Designing a minibinder for a PadR family regulator

The binder covers a largely helical, hydrophobic surface, edged with charged side chains, on a PadR family transcriptional regulator from the TACK group of archaea. The starting design has 82 residues and lays two helices against it. All structures and binding effects here are model predictions, so experiments could tell a different story.

Target sequence: MSNLKGLPKNTLKYAAGYSPNDIRTRVVKSFLDILILIELKKQHQLSGYDITTFLNEQFGKIISPGTVYATLKSMKNNELLDGNIQDKKTVYTLSSKGQETVSIMMIDFHEQMALFSQKFLTL

Starting binder: MEFEEEAEEEDFEEEEEREEDDDDGGGDDRQFVRLLFRAMAEVFKYMTDFVADDGDDDGEELKEKYKATLERFREAFKKLNQ

Predicted complex (target, then binder):
Amino acid sequence: MSNLKGLPKNTLKYAAGYSPNDIRTRVVKSFLDILILIELKKQHQLSGYDITTFLNEQFGKIISPGTVYATLKSMKNNELLDGNIQDKKTVYTLSSKGQETVSIMMIDFHEQMALFSQKFLTL
Amino acid sequence: MEFEEEAEEEDFEEEEEREEDDDDGGGDDRQFVRLLFRAMAEVFKYMTDFVADDGDDDGEELKEKYKATLERFREAFKKLNQ
């Protein structure tokens, strides 16, 4: 896999799926639950449509609505969110567990990102 | 009190005018690392902005930590592009 040198995008996808959009999508997806928790803390209440719109505005259209709804379902099953029906759609708020999770997670995330950034300075 | 807190203007601008810099040399493995790092930095900057806006209770210490780490991201990004 050492020959990914600026080839056309479809060639990169064939070689390893290393297109720039694929990598960015993977990273944003990996933090999708954290991003949703933070936005709910800011806005207090969001529908699935609002969350999809936030992600599109913040990171571009790299996360499908289906992925967002699957993530919301998982977060609700983990009791991080409450969902209520308003005007025939589900509206989400942070649960008590979600509120506490945001606080803990912002500290832990910083710790990990500080370590991550430091490793690149030592290269 | 000038305006040096506007960290975002240098975070990623060195890369924006090149569509992919396909002649980077070094090989595509280093480009993968650069793309990964840029994506991570993008997520981290969003969280830094949130902490800067929200930072009430434990906020001042956490704000300072996020700002310091964002600066480290800028420096690391410059190093990756050299």

Each step edits the best design so far and is compared with it. Edited positions always belong to the binder.

Step 1. Q: The edits are D to G at position 22, F to W at 37 and 44, and E to K at 42. D22 has no steady contact, F37 touches target F116 and F120, F44 touches target F109, H110 and M113, and E42 pairs with target R24. Does predicted binding drop? A: Yes, steeply, and no reliable pose emerges. Crowding or charge repulsion could contribute, but the edits cannot be separated.

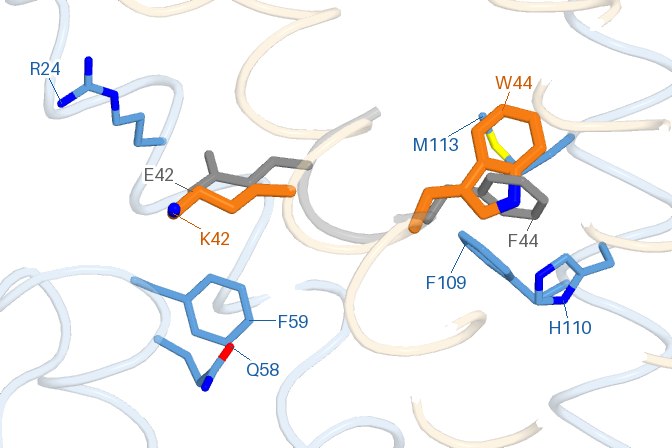
F to W at 44 and E to K at 42 near target R24, F109, H110 and M113, with old side chains gray, new ones orange and target residues blue. Dashes in these pictures mark polar contacts in a single prediction; the text goes by what most predictions agree on, which may be fewer bonds.

Step 2. Q: E75, in the second helix, rests against target L121. Does E to Q at position 75 outperform the best design so far? A: No, predicted performance is on par. Q75 only grazes L121, and the charge seems dispensable.

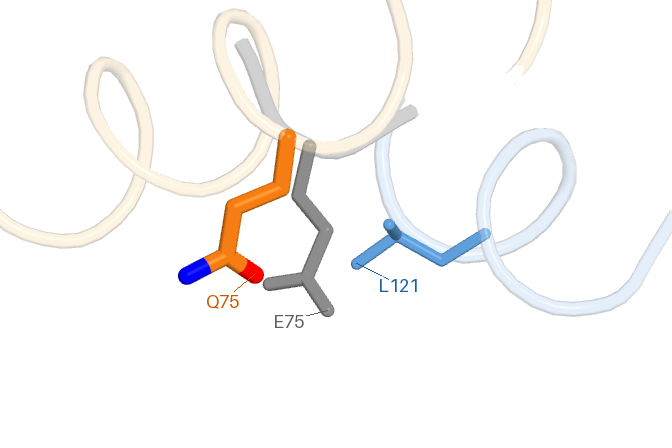
E to Q at 75 beside target L121.

Step 3. Q: M40, in the first helix, sits among target V27, F31, M113 and F116. Does M to H at position 40 affect binding? A: It seems to: predicted binding improves, and the edit is kept. H40 has the same neighbors, while binder Y66 gains target F109 and binder A76 gains target F120. A flat ring may fit these aromatic surroundings better than a flexible chain.

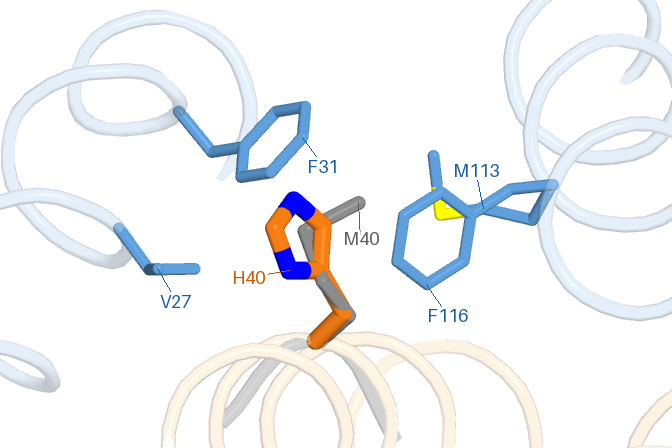
M to H at 40 among target V27, F31, M113 and F116.

Step 4. Q: F37, in the first helix, lies against target F116 and F120. Is F to Y at position 37 a gain-of-affinity edit? A: No, predicted affinity falls sharply. Y37 keeps both partners, but the pose shifts and binder K79 loses its hydrogen bond to the target's L121 backbone. The added hydroxyl probably suits this oily patch poorly.

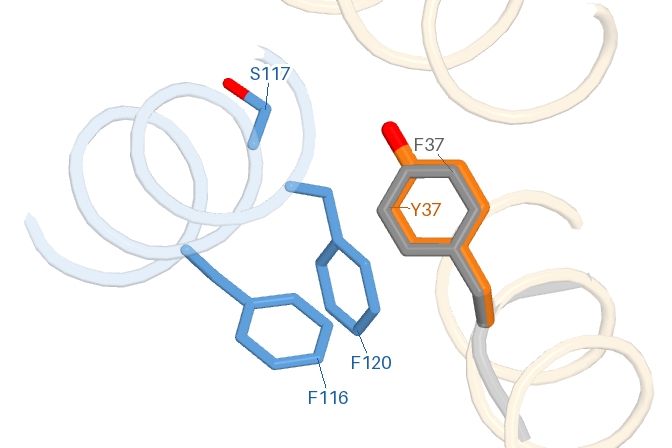
F to Y at 37 near target F116, S117 and F120.

Step 5. Q: R18 is in a loop, with no steady target contact. Does R to M at position 18 lower predicted binding? A: Yes, it drops. M18 makes no steady contact either. Elsewhere, packing against target I107 and F120 thins, but nothing local explains the result.

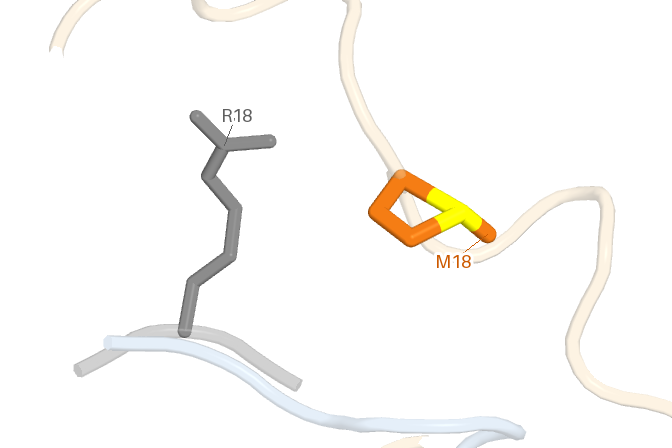
R to M at 18, with the old binder laid onto the new pose and no target residue close enough to draw.

Step 6. Q: R72, in the second helix, touches target S117, Q118 and L121 and hydrogen-bonds to Q118 and the A114 backbone. Does R to F at position 72 outperform the best design so far? A: No, it is predicted to underperform. F72 retains only L121, and its ring cannot make those hydrogen bonds, which likely explains the loss.

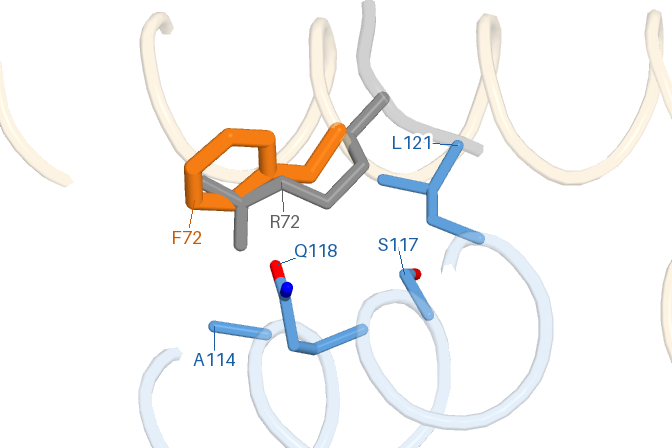
R to F at 72 near target A114, S117, Q118 and L121.

Step 7. Q: Y66, in the second helix, nestles against target M106, F109 and H110 and hydrogen-bonds to the M106 backbone. Does Y to M at position 66 affect binding? A: Predicted binding weakens greatly. M66 touches only H110 and the pose shifts, suggesting that tyrosine's ring and hydroxyl together anchor this helix.

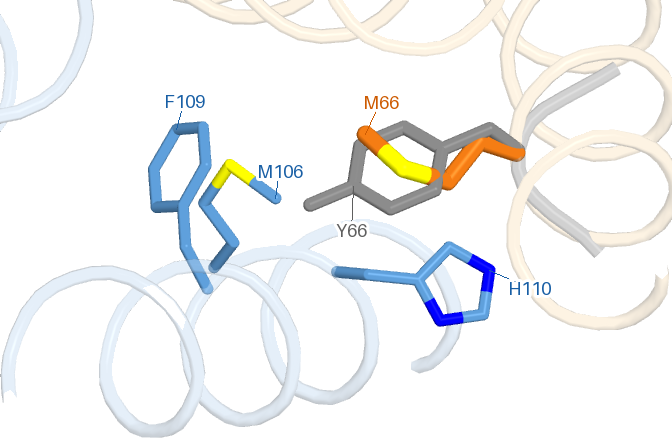
Y to M at 66 near target M106, F109 and H110.

Step 8. Q: E75 still leans on target L121. Is E to K at position 75 a gain-of-affinity edit? A: No, predicted affinity is about the same. K75 brushes L121, and binder K79 adds a hydrogen bond to the target's L123 backbone without evident benefit. Either charge seems acceptable here.

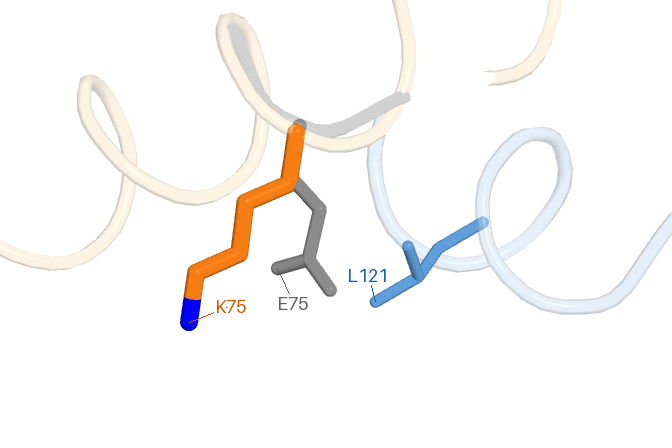
E to K at 75 beside target L121.

Step 9. Q: The edits are L to I at position 36, Y to F at 46, A to F at 76 and K to Y at 79. On the target, L36 touches I23, Y46 hydrogen-bonds to E39 amid L35, I38, F54 and Q58, A76 meets F120 and L121, and K79 bonds to the L121 backbone. Does predicted binding drop? A: Yes, a long way. I36 switches to target F116, F46 and F76 keep their packing, and Y79 grazes target L123. Both hydrogen bonds vanish, a plausible cost, though no edit is isolated.

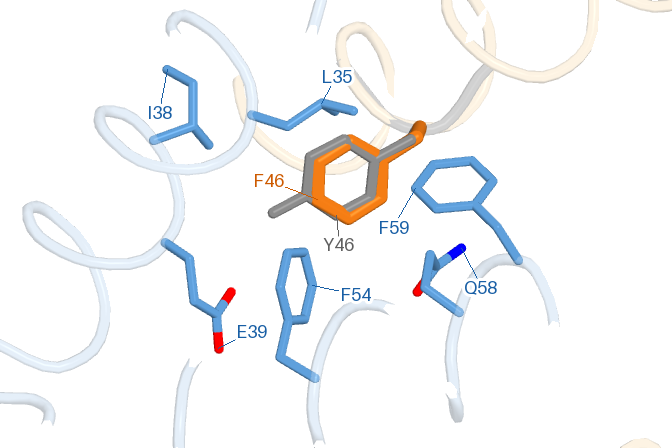
Y to F at 46 among target L35, I38, E39, F54, Q58 and F59.

Step 10. Q: Does E to A at position 75, trimming the side chain that touches target L121, beat the best design so far? A: No, the predictions are level. A75 hardly reaches L121. With Q, K and A all tolerated, this contact appears to contribute little.

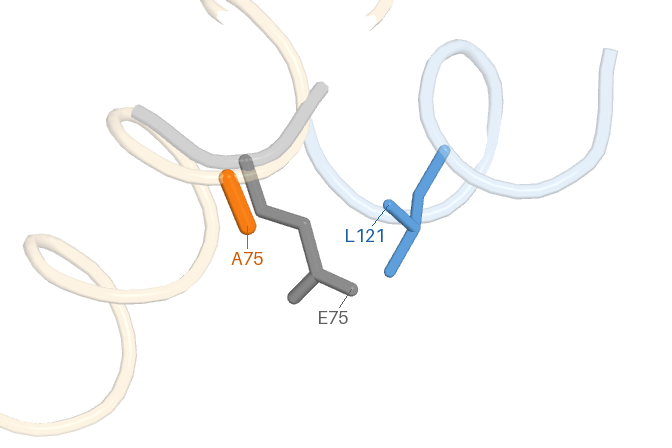
E to A at 75 beside target L121.

Step 11. Q: The edits are E to L at position 19, E to Q at 20, R to P at 72 and A to E at 76. The first two lack steady contacts, R72 bonds to target A114 and Q118, and A76 faces target F120 and L121. Is binding affected? A: Predicted binding is far weaker, with no dependable pose. Proline may disrupt the helix, and glutamate may put charge against a hydrophobic patch, but neither is tested alone.

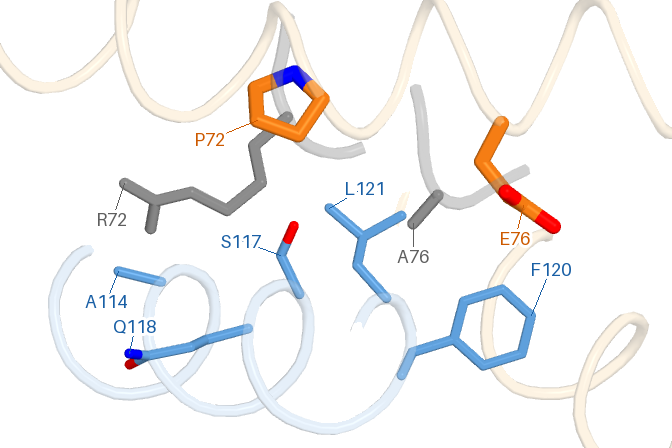
R to P at 72 and A to E at 76 near target A114, Q118, F120 and L121.

Step 12. Q: D24 is a loop residue without a steady target contact. Does D to G at position 24 gain affinity? A: No, predicted affinity holds steady. G24 also stays clear of the target, so the extra flexibility seems to matter little.

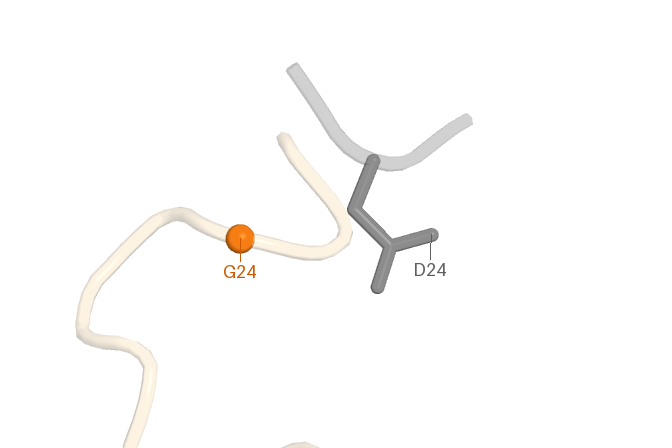
D to G at 24, with the old binder laid onto the new pose and no target residue near enough to show.

Step 13. Q: The edits are R to W at position 18, L to K at 36, F to N at 37 and K to S at 65. R18 has no steady partner, L36 touches target I23, F37 touches target F116 and F120, and K65 meets target H110. Does predicted binding drop? A: Yes, heavily, and the model finds no convincing pose. Making two hydrophobic contacts polar is one possible cause among several.

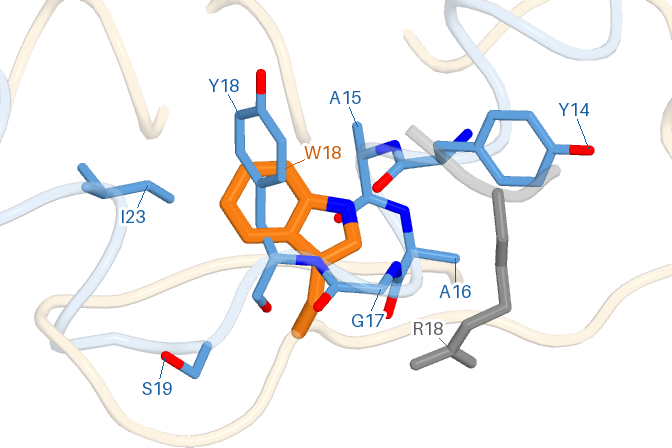
R to W at 18 near target Y14, Y18 and I23, with the variant laid onto the earlier design's pose.

Step 14. Q: The edits are V to A at position 33, A to D at 39, F to M at 50 and L to K at 62. On the target, V33 touches F120, A39 touches R24 and V27, F50 touches I38, K41, K42 and M106, and L62 touches I107. Does this variant outperform the best design so far? A: No, it is predicted to do far worse and has no trustworthy pose. New charges beside target V27 and I107 are suspects, though blame cannot be assigned.

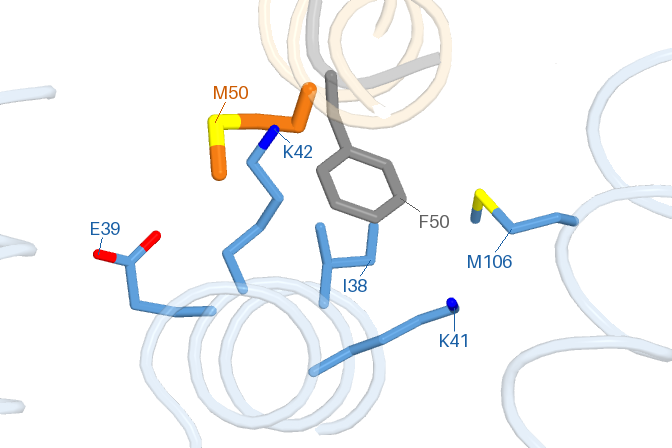
F to M at 50 near target I38, K41, K42 and M106.

Step 15. Q: L35, in the first helix, contacts target P20 and I23. Does L to V at position 35 affect binding? A: Predicted binding weakens considerably. V35 keeps both partners, but elsewhere binder H40, L62 and Y66 lose target F116, I107 and F109, respectively. The shorter side chain may seat the helix differently.

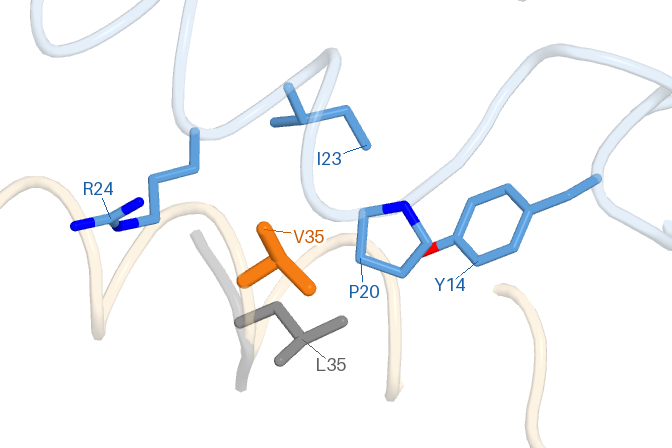
L to V at 35 near target P20, I23 and R24.

Step 16. Q: The edits are D to Q at position 23, M to L at 47, V to W at 51 and R to I at 72. D23 has no steady contact, M47 sits among target I34, I38, M106 and F109, V51 skims target M106, and R72 bonds to target A114 and Q118. Is this a gain in affinity? A: No, predicted affinity plunges and the pose is uncertain. Tryptophan's bulk or the loss of arginine's bonds could each contribute.

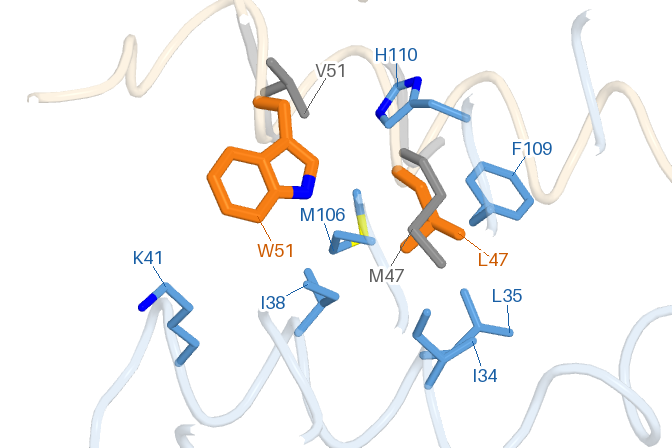
M to L at 47 and V to W at 51 near target I34, I38, M106 and F109.

Step 17. Q: F37 still lies on target F116 and F120. Does F to L at position 37 lower predicted binding? A: No, it climbs, and the edit is carried forward. L37 touches just F120 in this model. Contacts alone do not explain the gain, but set beside the tyrosine result, it suggests a preference for a compact, nonpolar side chain.

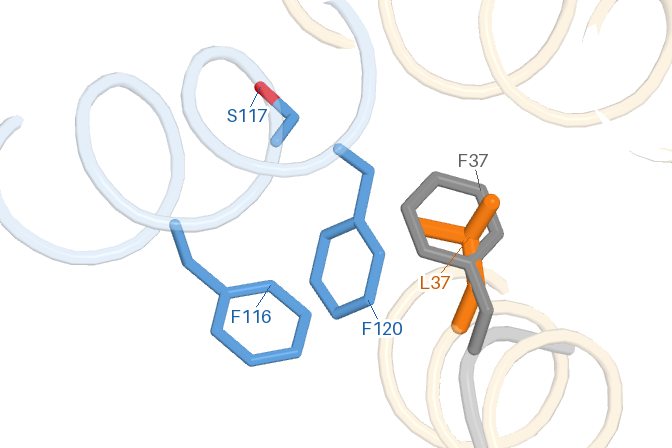
F to L at 37 near target F116, S117 and F120.

Step 18. Q: The edits are V to A at position 33, L to I at 35, F to R at 50 and D to E at 53. V33 touches target F120, L35 touches target P20 and I23, F50 spans target I38, K41, K42 and M106, and D53 has no steady partner. Does this variant outperform the best design so far? A: Yes, it is predicted to bind better, and all four edits stay. A33 and I35 keep their partners, and E53 grazes target K42. R50 retains I38 and K42 and forms a salt bridge with target E39, while binder D54 forms one with target K41. Matching this charged rim may help, though no single edit can take the credit.

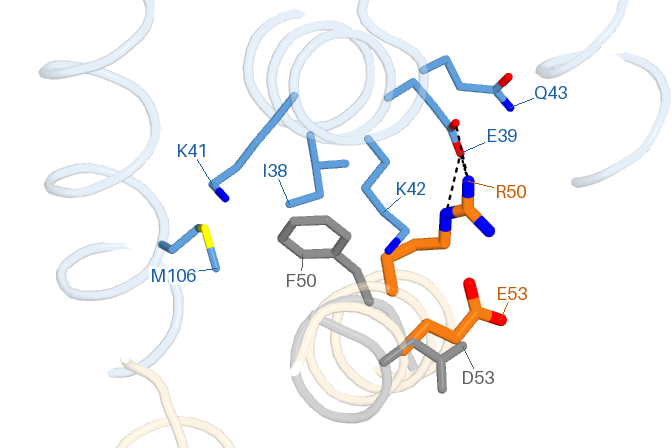
F to R at 50 and D to E at 53 near target I38, E39, K41 and K42.

The best design overall combines the edits from steps 3, 17 and 18. It is predicted to bind far better than the start, with a confidently modelled interface in which binder L37 touches both target F116 and F120.

Final binder: MEFEEEAEEEDFEEEEEREEDDDDGGGDDRQFARILLRAHAEVFKYMTDRVAEDGDDDGEELKEKYKATLERFREAFKKLNQ

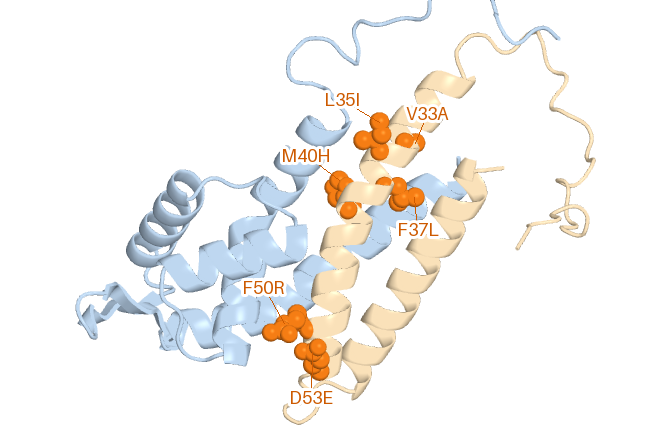
The final complex, with the target pale blue, the binder pale orange and side chains that differ from the start as orange spheres.

So what does this target want? On the binder's first helix, the predictions favor histidine at 40, among target V27, F31, M113 and F116, and leucine at 37, against target F116 and F120. Position 35 does well with leucine or, in combination, isoleucine. Binder F44, Y46 and M47 supply further packing, though none is tested alone. On the second helix, the predictions favor Y66 and R72, which combine packing with hydrogen bonds to the target's backbone. Around the edge, the best model pairs binder E42, R50 and D54 with target R24, E39 and K41.

Binder positions 24 and 75 look forgiving, but position 18 shows that a loop residue can matter without a steady contact. The predictions argue against methionine at 18 or 66, valine at 35, tyrosine at 37 and phenylalanine at 72 and, more tentatively, against putting charges on the target's hydrophobic patches.